Reading mutations at a nanobody interface

The target is a stress-response A/B barrel domain-containing protein from Tremellomycetes, possibly just one domain of it.

Target sequence: MGKIIHIVLWKLKGNHEVAKEAISALYKVPGAESMKLGPPLIDARAKGFNWGLYSVFSSSEALQKYAVSEEHVKVVENNVKPNIEDILAYDFELDA

Starting nanobody, numbered sequentially along the chain: EVQLVESGGGLVQAGGSLRLSCVASGIIVSKSWLAWYRQPPGNERDWVATIVRDSTLYADSVKGRFTVSRDNAKNTLYLQMNSLEPEDTATYYCWDLVNPIWGQGTLVTVSS

Predicted structure:
Amino acid sequence: MGKIIHIVLWKLKGNHEVAKEAISALYKVPGAESMKLGPPLIDARAKGFNWGLYSVFSSSEALQKYAVSEEHVKVVENNVKPNIEDILAYDFELDA
Amino acid sequence: EVQLVESGGGLVQAGGSLRLSCVASGIIVSKSWLAWYRQPPGNERDWVATIVRDSTLYADSVKGRFTVSRDNAKNTLYLQMNSLEPEDTATYYCWDLVNPIWGQGTLVTVSS
């Protein structure tokens, strides 16, 4: 019943526009009900994180299956990890 | 920084058992989202099992034979593999889903 809000923040390295394009491959990974990438509204409050993901999953099990899926692992390994120097992930149950 | 080191692989006869270990540094295993994957020779990497908090999931091919567990004092993730089959032959890796880092792997060979 409880949807999961999956938030990930990154500190991009290298050419930031190249990094953002590479990370956009996440939109092609199935499993989320919705997914959005975007910059911080206020850089000064973001503690150096400069790109973010907001996504919604129908359940904890749906998030787990997404996370371990080969599609997700390939995107993380090939597109995300090479373009980031730090990551913060924060997941919570909506309306819990 | 964050490192994952797998061990415990080896040669075992079909029907046998092995316990794999993944020793972590830079993260706390009991608070992490970790998974076991395996890569059979000449094949792509396959998901085996995952553990987060009190939740575990297993691939259908290993259910009832493999068990994932943790030792918080040793900051170590385990994979207990029972009733091993030749099809379980692979290099086994642990993976941190939160800090997307692979270990170097440990080879398991199951002879018939």

Every structure and outcome here is computed, and none has been measured in an assay.

In trial 1, do you think S55A with P100R pushes the nanobody's affinity up or down? Down, the prediction says. In the starting design, S55 in CDR2 hydrogen-bonds to the target's Q64, while P100 in CDR3 rests against the target's V76 and bonds through its backbone to K81. The variant has no reliable placement. Alanine lacks the hydroxyl, and arginine may be repelled by that lysine, so either could be responsible. The starting design remains the incumbent.

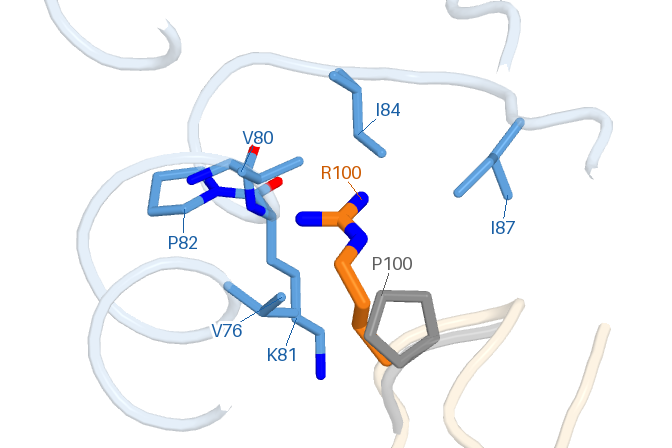
P100R overlaid on the earlier pose near target V76 and K81, with the old side chain gray, the new one orange and target residues blue. Only one of the repeated predictions is pictured each time, with dashes for its possible hydrogen bonds; only those that persist from model to model count as bonds in the text.

Would trial 2's W33F and P100S be worth keeping? Yes, predicted binding improves. In CDR1, tryptophan lay against the target's helical residues L63, Q64 and A67; the smaller phenylalanine trades L63 for V68. Serine gives up proline's contact with target V76 but keeps the backbone bond to K81, and the binder's W95 gains target V73. The nanobody may sit more snugly, though we cannot divide the credit. Both mutations enter the incumbent.

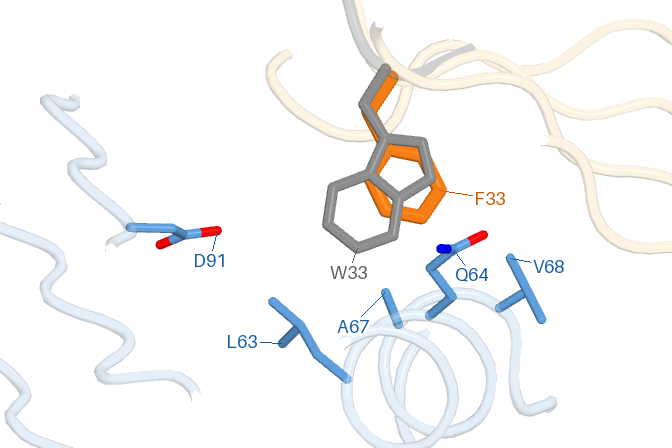
W33F beside target L63, Q64, A67 and V68.

With F33L and S55E, is trial 3 a tighter or a looser binder? Neither; its expected affinity about matches the incumbent's. Leucine only grazes the target's Q64, A67 and V68, where the ring made solid contact. Glutamate keeps serine's hydrogen bond to target Q64 and adds one to S60. A polar gain may offset a packing loss, and neither mutation is kept.

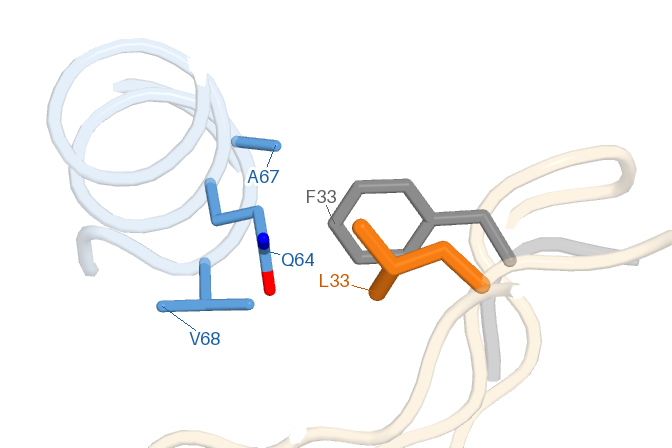
F33L beside target Q64, A67 and V68.

What is the net effect of T50M and L57S, both in CDR2, in trial 4? A large predicted loss. T50 had been just brushing the target's Q64 and V68, and L57 lay against its E61 and Q64. No dependable pose emerges for the variant. Methionine may crowd the helix, while serine offers little surface to replace the leucine. Both are discarded.

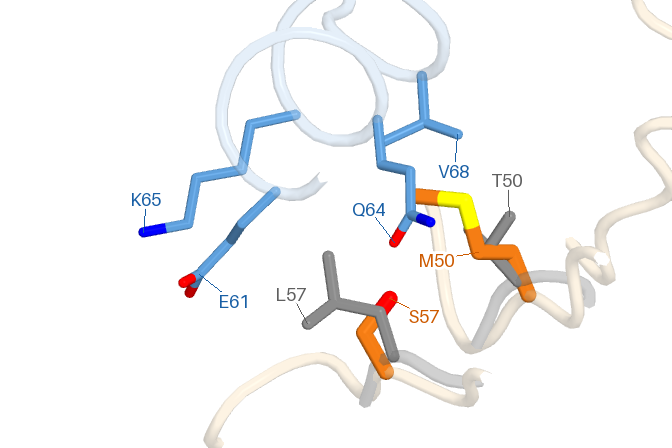
T50M and L57S beside target E61, Q64, K65 and V68.

What should we expect of T50K alone in trial 5? Binding is likely much impaired, and the variant cannot be placed with confidence. Threonine's light touch on the target's Q64 and V68 evidently does not mean there is room to spare. A long, charged side chain probably fits poorly so close to the helix, and T50 stays.

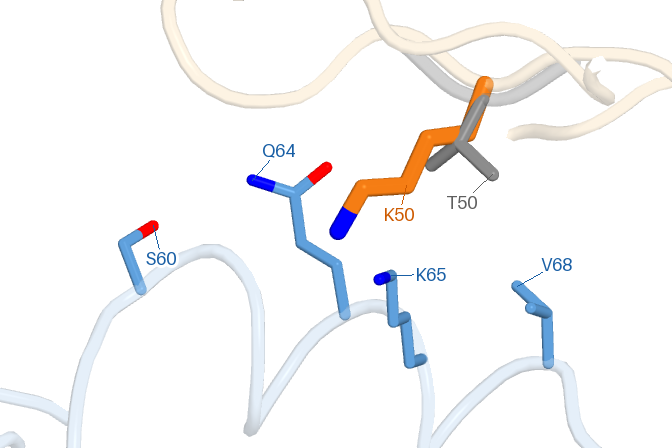
T50K overlaid on the earlier pose near target Q64, K65 and V68.

Is binding worse or better with L57I and L97Y in trial 6? Essentially unchanged, as modelled. Isoleucine keeps leucine's contact with target Q64 but loses E61. In CDR3, L97 rested on target A67; tyrosine also reaches H72 and H6, hydrogen-bonding to the latter. The binder's T50 and V98 gain target Q64 and A89 respectively, while its F33 loses V68. Added contacts need not add up to an advantage, and the incumbent stands.

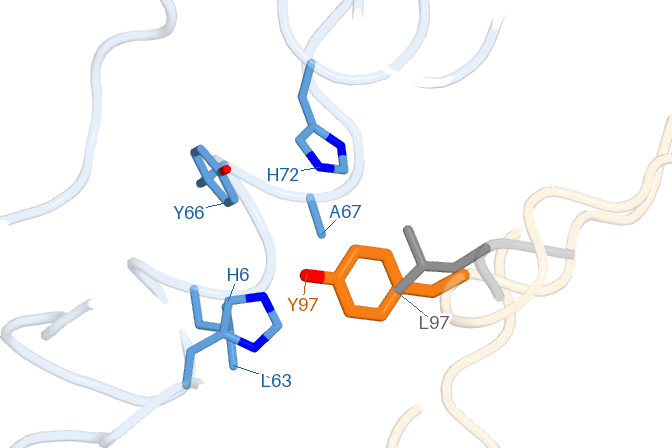
L97Y beside target H6, A67 and H72.

Would you say L57F with L97N, in trial 7, moves affinity up or down? Up, by prediction. Phenylalanine covers the same target residues as leucine, E61 and Q64, and its flat face may suit the carbon stretches of those polar side chains. Asparagine only skims target A67, where leucine was seated, and H72. Target Q64 also changes partners: it leaves the binder's V52 and S55, meets W47 and T50, and hydrogen-bonds to T50. Neither mutation is tested alone, and both are carried forward.

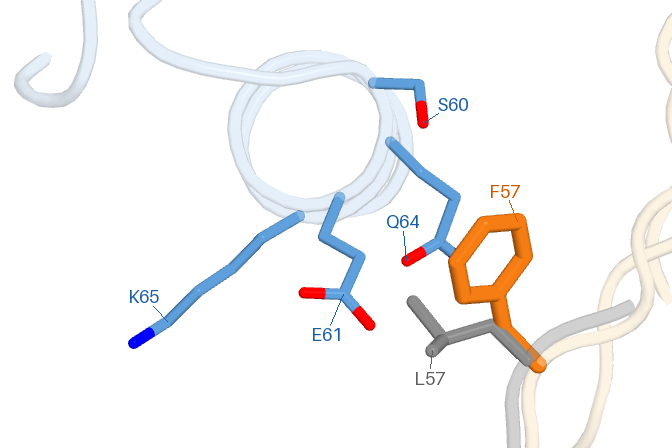
L57F beside target S60, E61, Q64 and K65.

If we adopted S100E in trial 8, would it earn its place? No, computed binding declines. Glutamate keeps serine's backbone bond to the target's K81 and adds packing against V76 and K81, but no salt bridge appears, and the binder's W95 loses target V73. Perhaps the longer side chain nudges CDR3 out of position. Serine stays.

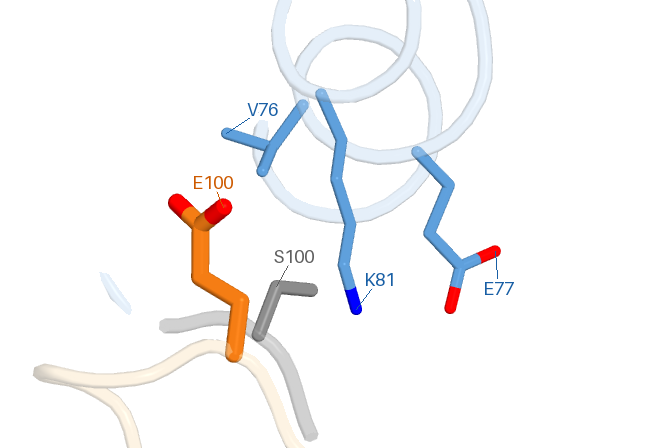
S100E beside target V76, E77 and K81.

Does S100K make trial 9 tighter or looser than the incumbent? Far looser, we predict. Where serine held the target's K81 through a backbone bond, the lysine variant finds no trustworthy pose. Repulsion from K81 may contribute, but since both charges do worse than serine, length may matter too. The mutation is dropped.

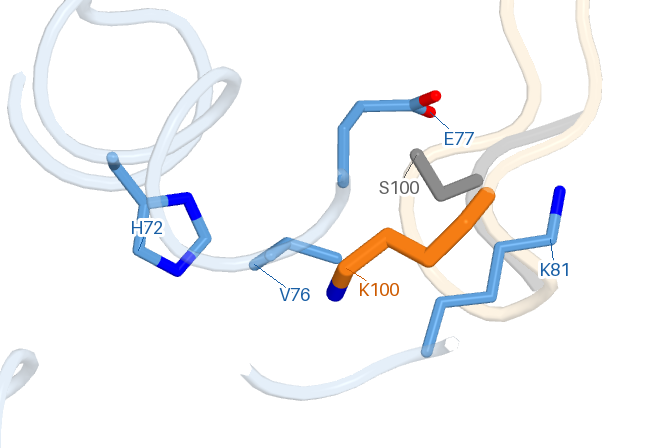
S100K overlaid on the earlier pose near target V76, E77 and K81.

Where does binding end up with F33I and I101L in trial 10? At a large predicted loss. F33 covered the target's Q64, A67 and V68, and I101 in CDR3 grazed its K81; neither replacement keeps a steady contact. The binder's W47 also loses target Q64. A branched isoleucine probably cannot stand in for the flat ring, though I101L may share the blame. Neither is retained.

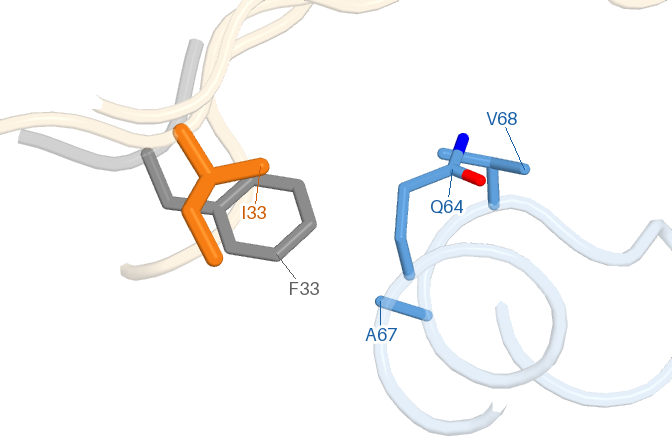
F33I beside target Q64, A67 and V68.

What is your forecast for F33L with N99S in trial 11? Binding is likely impaired. Leucine merely brushes the target's A67 and V68 and loses Q64, as does the binder's W47. In CDR3, N99 scarcely reached target K81, whereas serine bonds to it through the backbone. Leucine broke even in trial 3, so its cost may depend on the accompanying mutation and the changed incumbent. We keep F33 and N99.

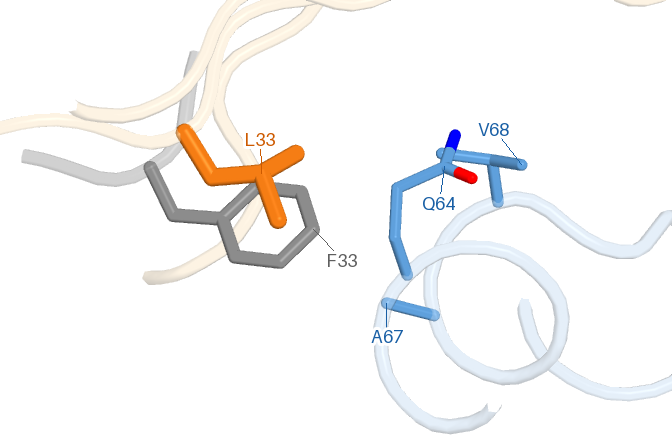
F33L beside target Q64, A67 and V68.

In trial 12, is binding worse or better with F33Y? Much worse, in the prediction. Tyrosine hydrogen-bonds to the target's Q64, but phenylalanine's packing on Q64, A67 and V68 is gone, and the binder's W47 loses Q64 too. Accommodating the hydroxyl seems to pull the ring off a largely nonpolar patch, a poor exchange for a hydrogen bond. F33 remains.

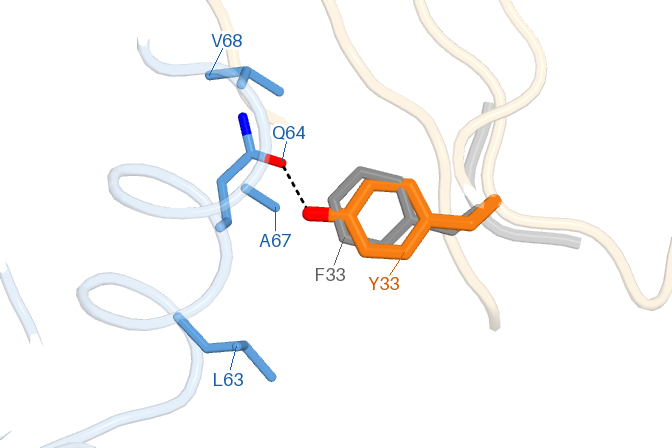
F33Y beside target L63, Q64, A67 and V68.

Which way do you think T50H and F57S push affinity in trial 13? Sharply down, as computed. The incumbent's T50 both touches and hydrogen-bonds to the target's Q64, while F57 covers E61 and Q64. The variant's position is left unresolved. As in trial 4, position 50 grows while position 57 shrinks, so crowding and lost cover are both plausible. The pair is set aside.

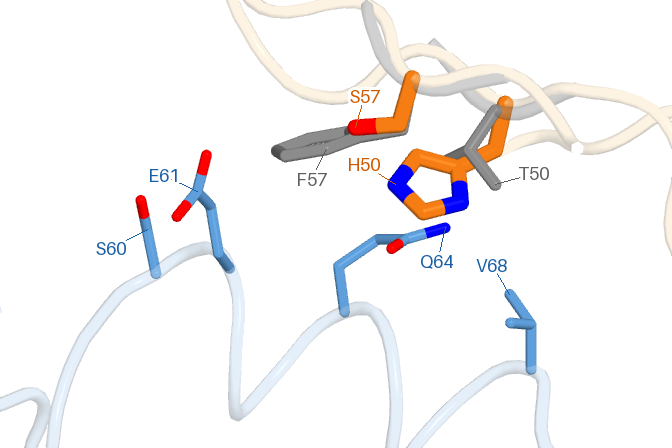
T50H and F57S overlaid on the earlier pose near target E61, Q64 and V68.

Are T50M and S100Y worth adopting in trial 14? No, predicted binding falls steeply. T50 bonded to the target's Q64 and S100 to its K81, but the variant yields no convincing pose to compare. Both mutations add bulk where a larger side chain has already done poorly alone, so either might suffice. The incumbent is unchanged.

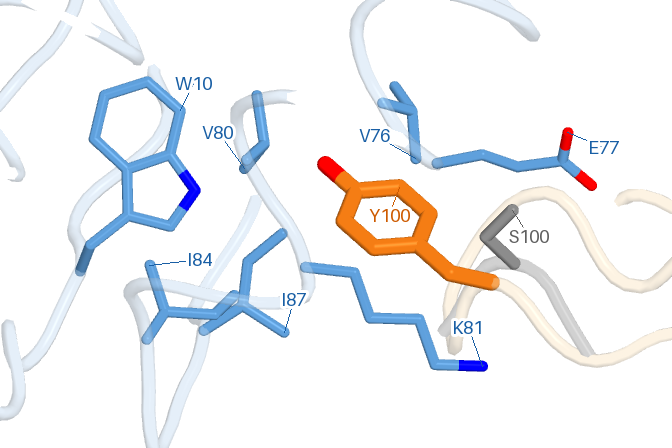
S100Y beside target V76, E77, V80 and K81.

Is trial 15, with N99Y, tighter or looser? Tighter, by prediction. Asparagine hardly met the target's K81, whereas tyrosine lies against I87 on a target strand. The ring probably gives CDR3 a hydrophobic foothold beyond the helices. The binder's W47 loses target Q64 here as well, so that contact appears dispensable. N99Y joins the incumbent.

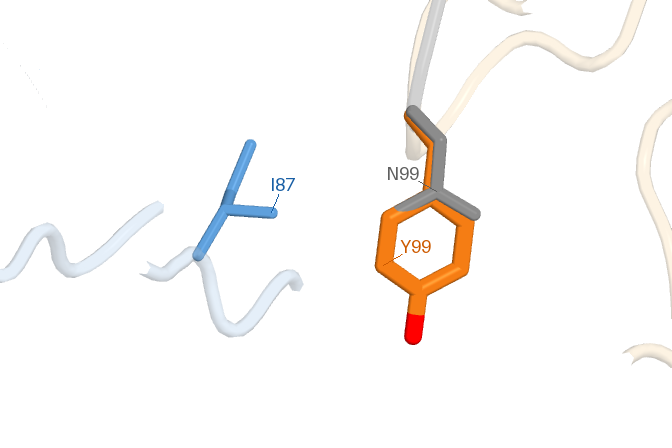
N99Y beside target I87.

What do F57E and W95D do, on balance, in trial 16? They bring a large predicted loss. F57 lay on the target's E61 and Q64, and W95 in CDR3 on its V73; without them, no firm pose is found. Glutamate would face the like charge of E61, and aspartate would face a nonpolar valine. Either could be costly, and neither is kept.

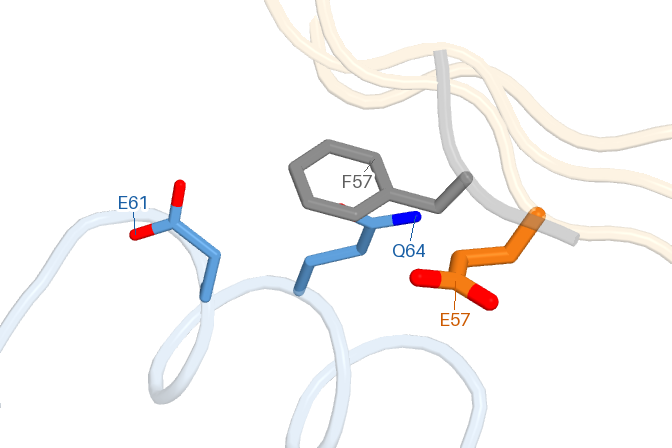
F57E beside target E61 and Q64.

The best design overall is therefore that of trial 15, carrying W33F, L57F, L97N, N99Y and P100S. It is predicted to bind far better than the start, with moderate confidence in the modelled interface.

Final nanobody: EVQLVESGGGLVQAGGSLRLSCVASGIIVSKSFLAWYRQPPGNERDWVATIVRDSTFYADSVKGRFTVSRDNAKNTLYLQMNSLEPEDTATYYCWDNVYSIWGQGTLVTVSS

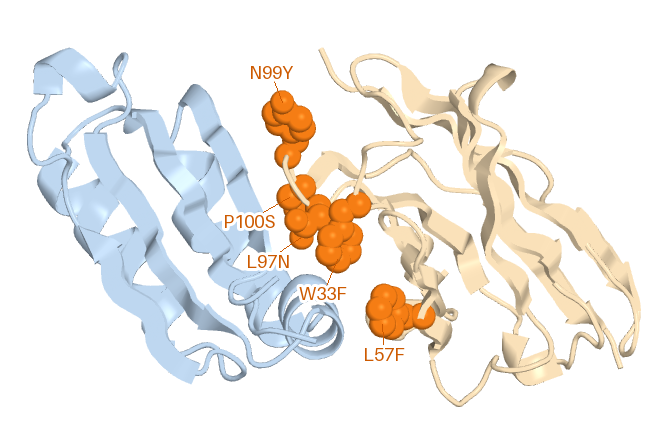
The whole final complex, with the target pale blue, the binder pale orange and side chains that differ from the start as orange spheres.

So what does this target want from a binder? The predictions favor aromatic side chains laid over its helical surface: phenylalanine at binder position 33 on Q64, A67 and V68, phenylalanine at 57 on E61 and Q64, and tryptophan at 95 on V73. Tyrosine at 99 extends that cover to the target's I87, the only gain traced to a single mutation. The framework, never varied, supports these contacts, with the binder's Y37 and W47 on target V68 and its W102 bonded to target E77.

Among the rings, the predictions favor small hydroxyl-bearing residues: threonine at 50, bonded to the target's Q64, and serine at 100, which in the final model bonds to target E77 and, through its backbone, to K81. Position 97 seems not to need close packing. They argue against tyrosine at 33 and long or charged side chains at 50 or 100. Less certainly, because these came in pairs, they also disfavor aliphatic residues at 33, serine at 57, and acids at 57 or 95.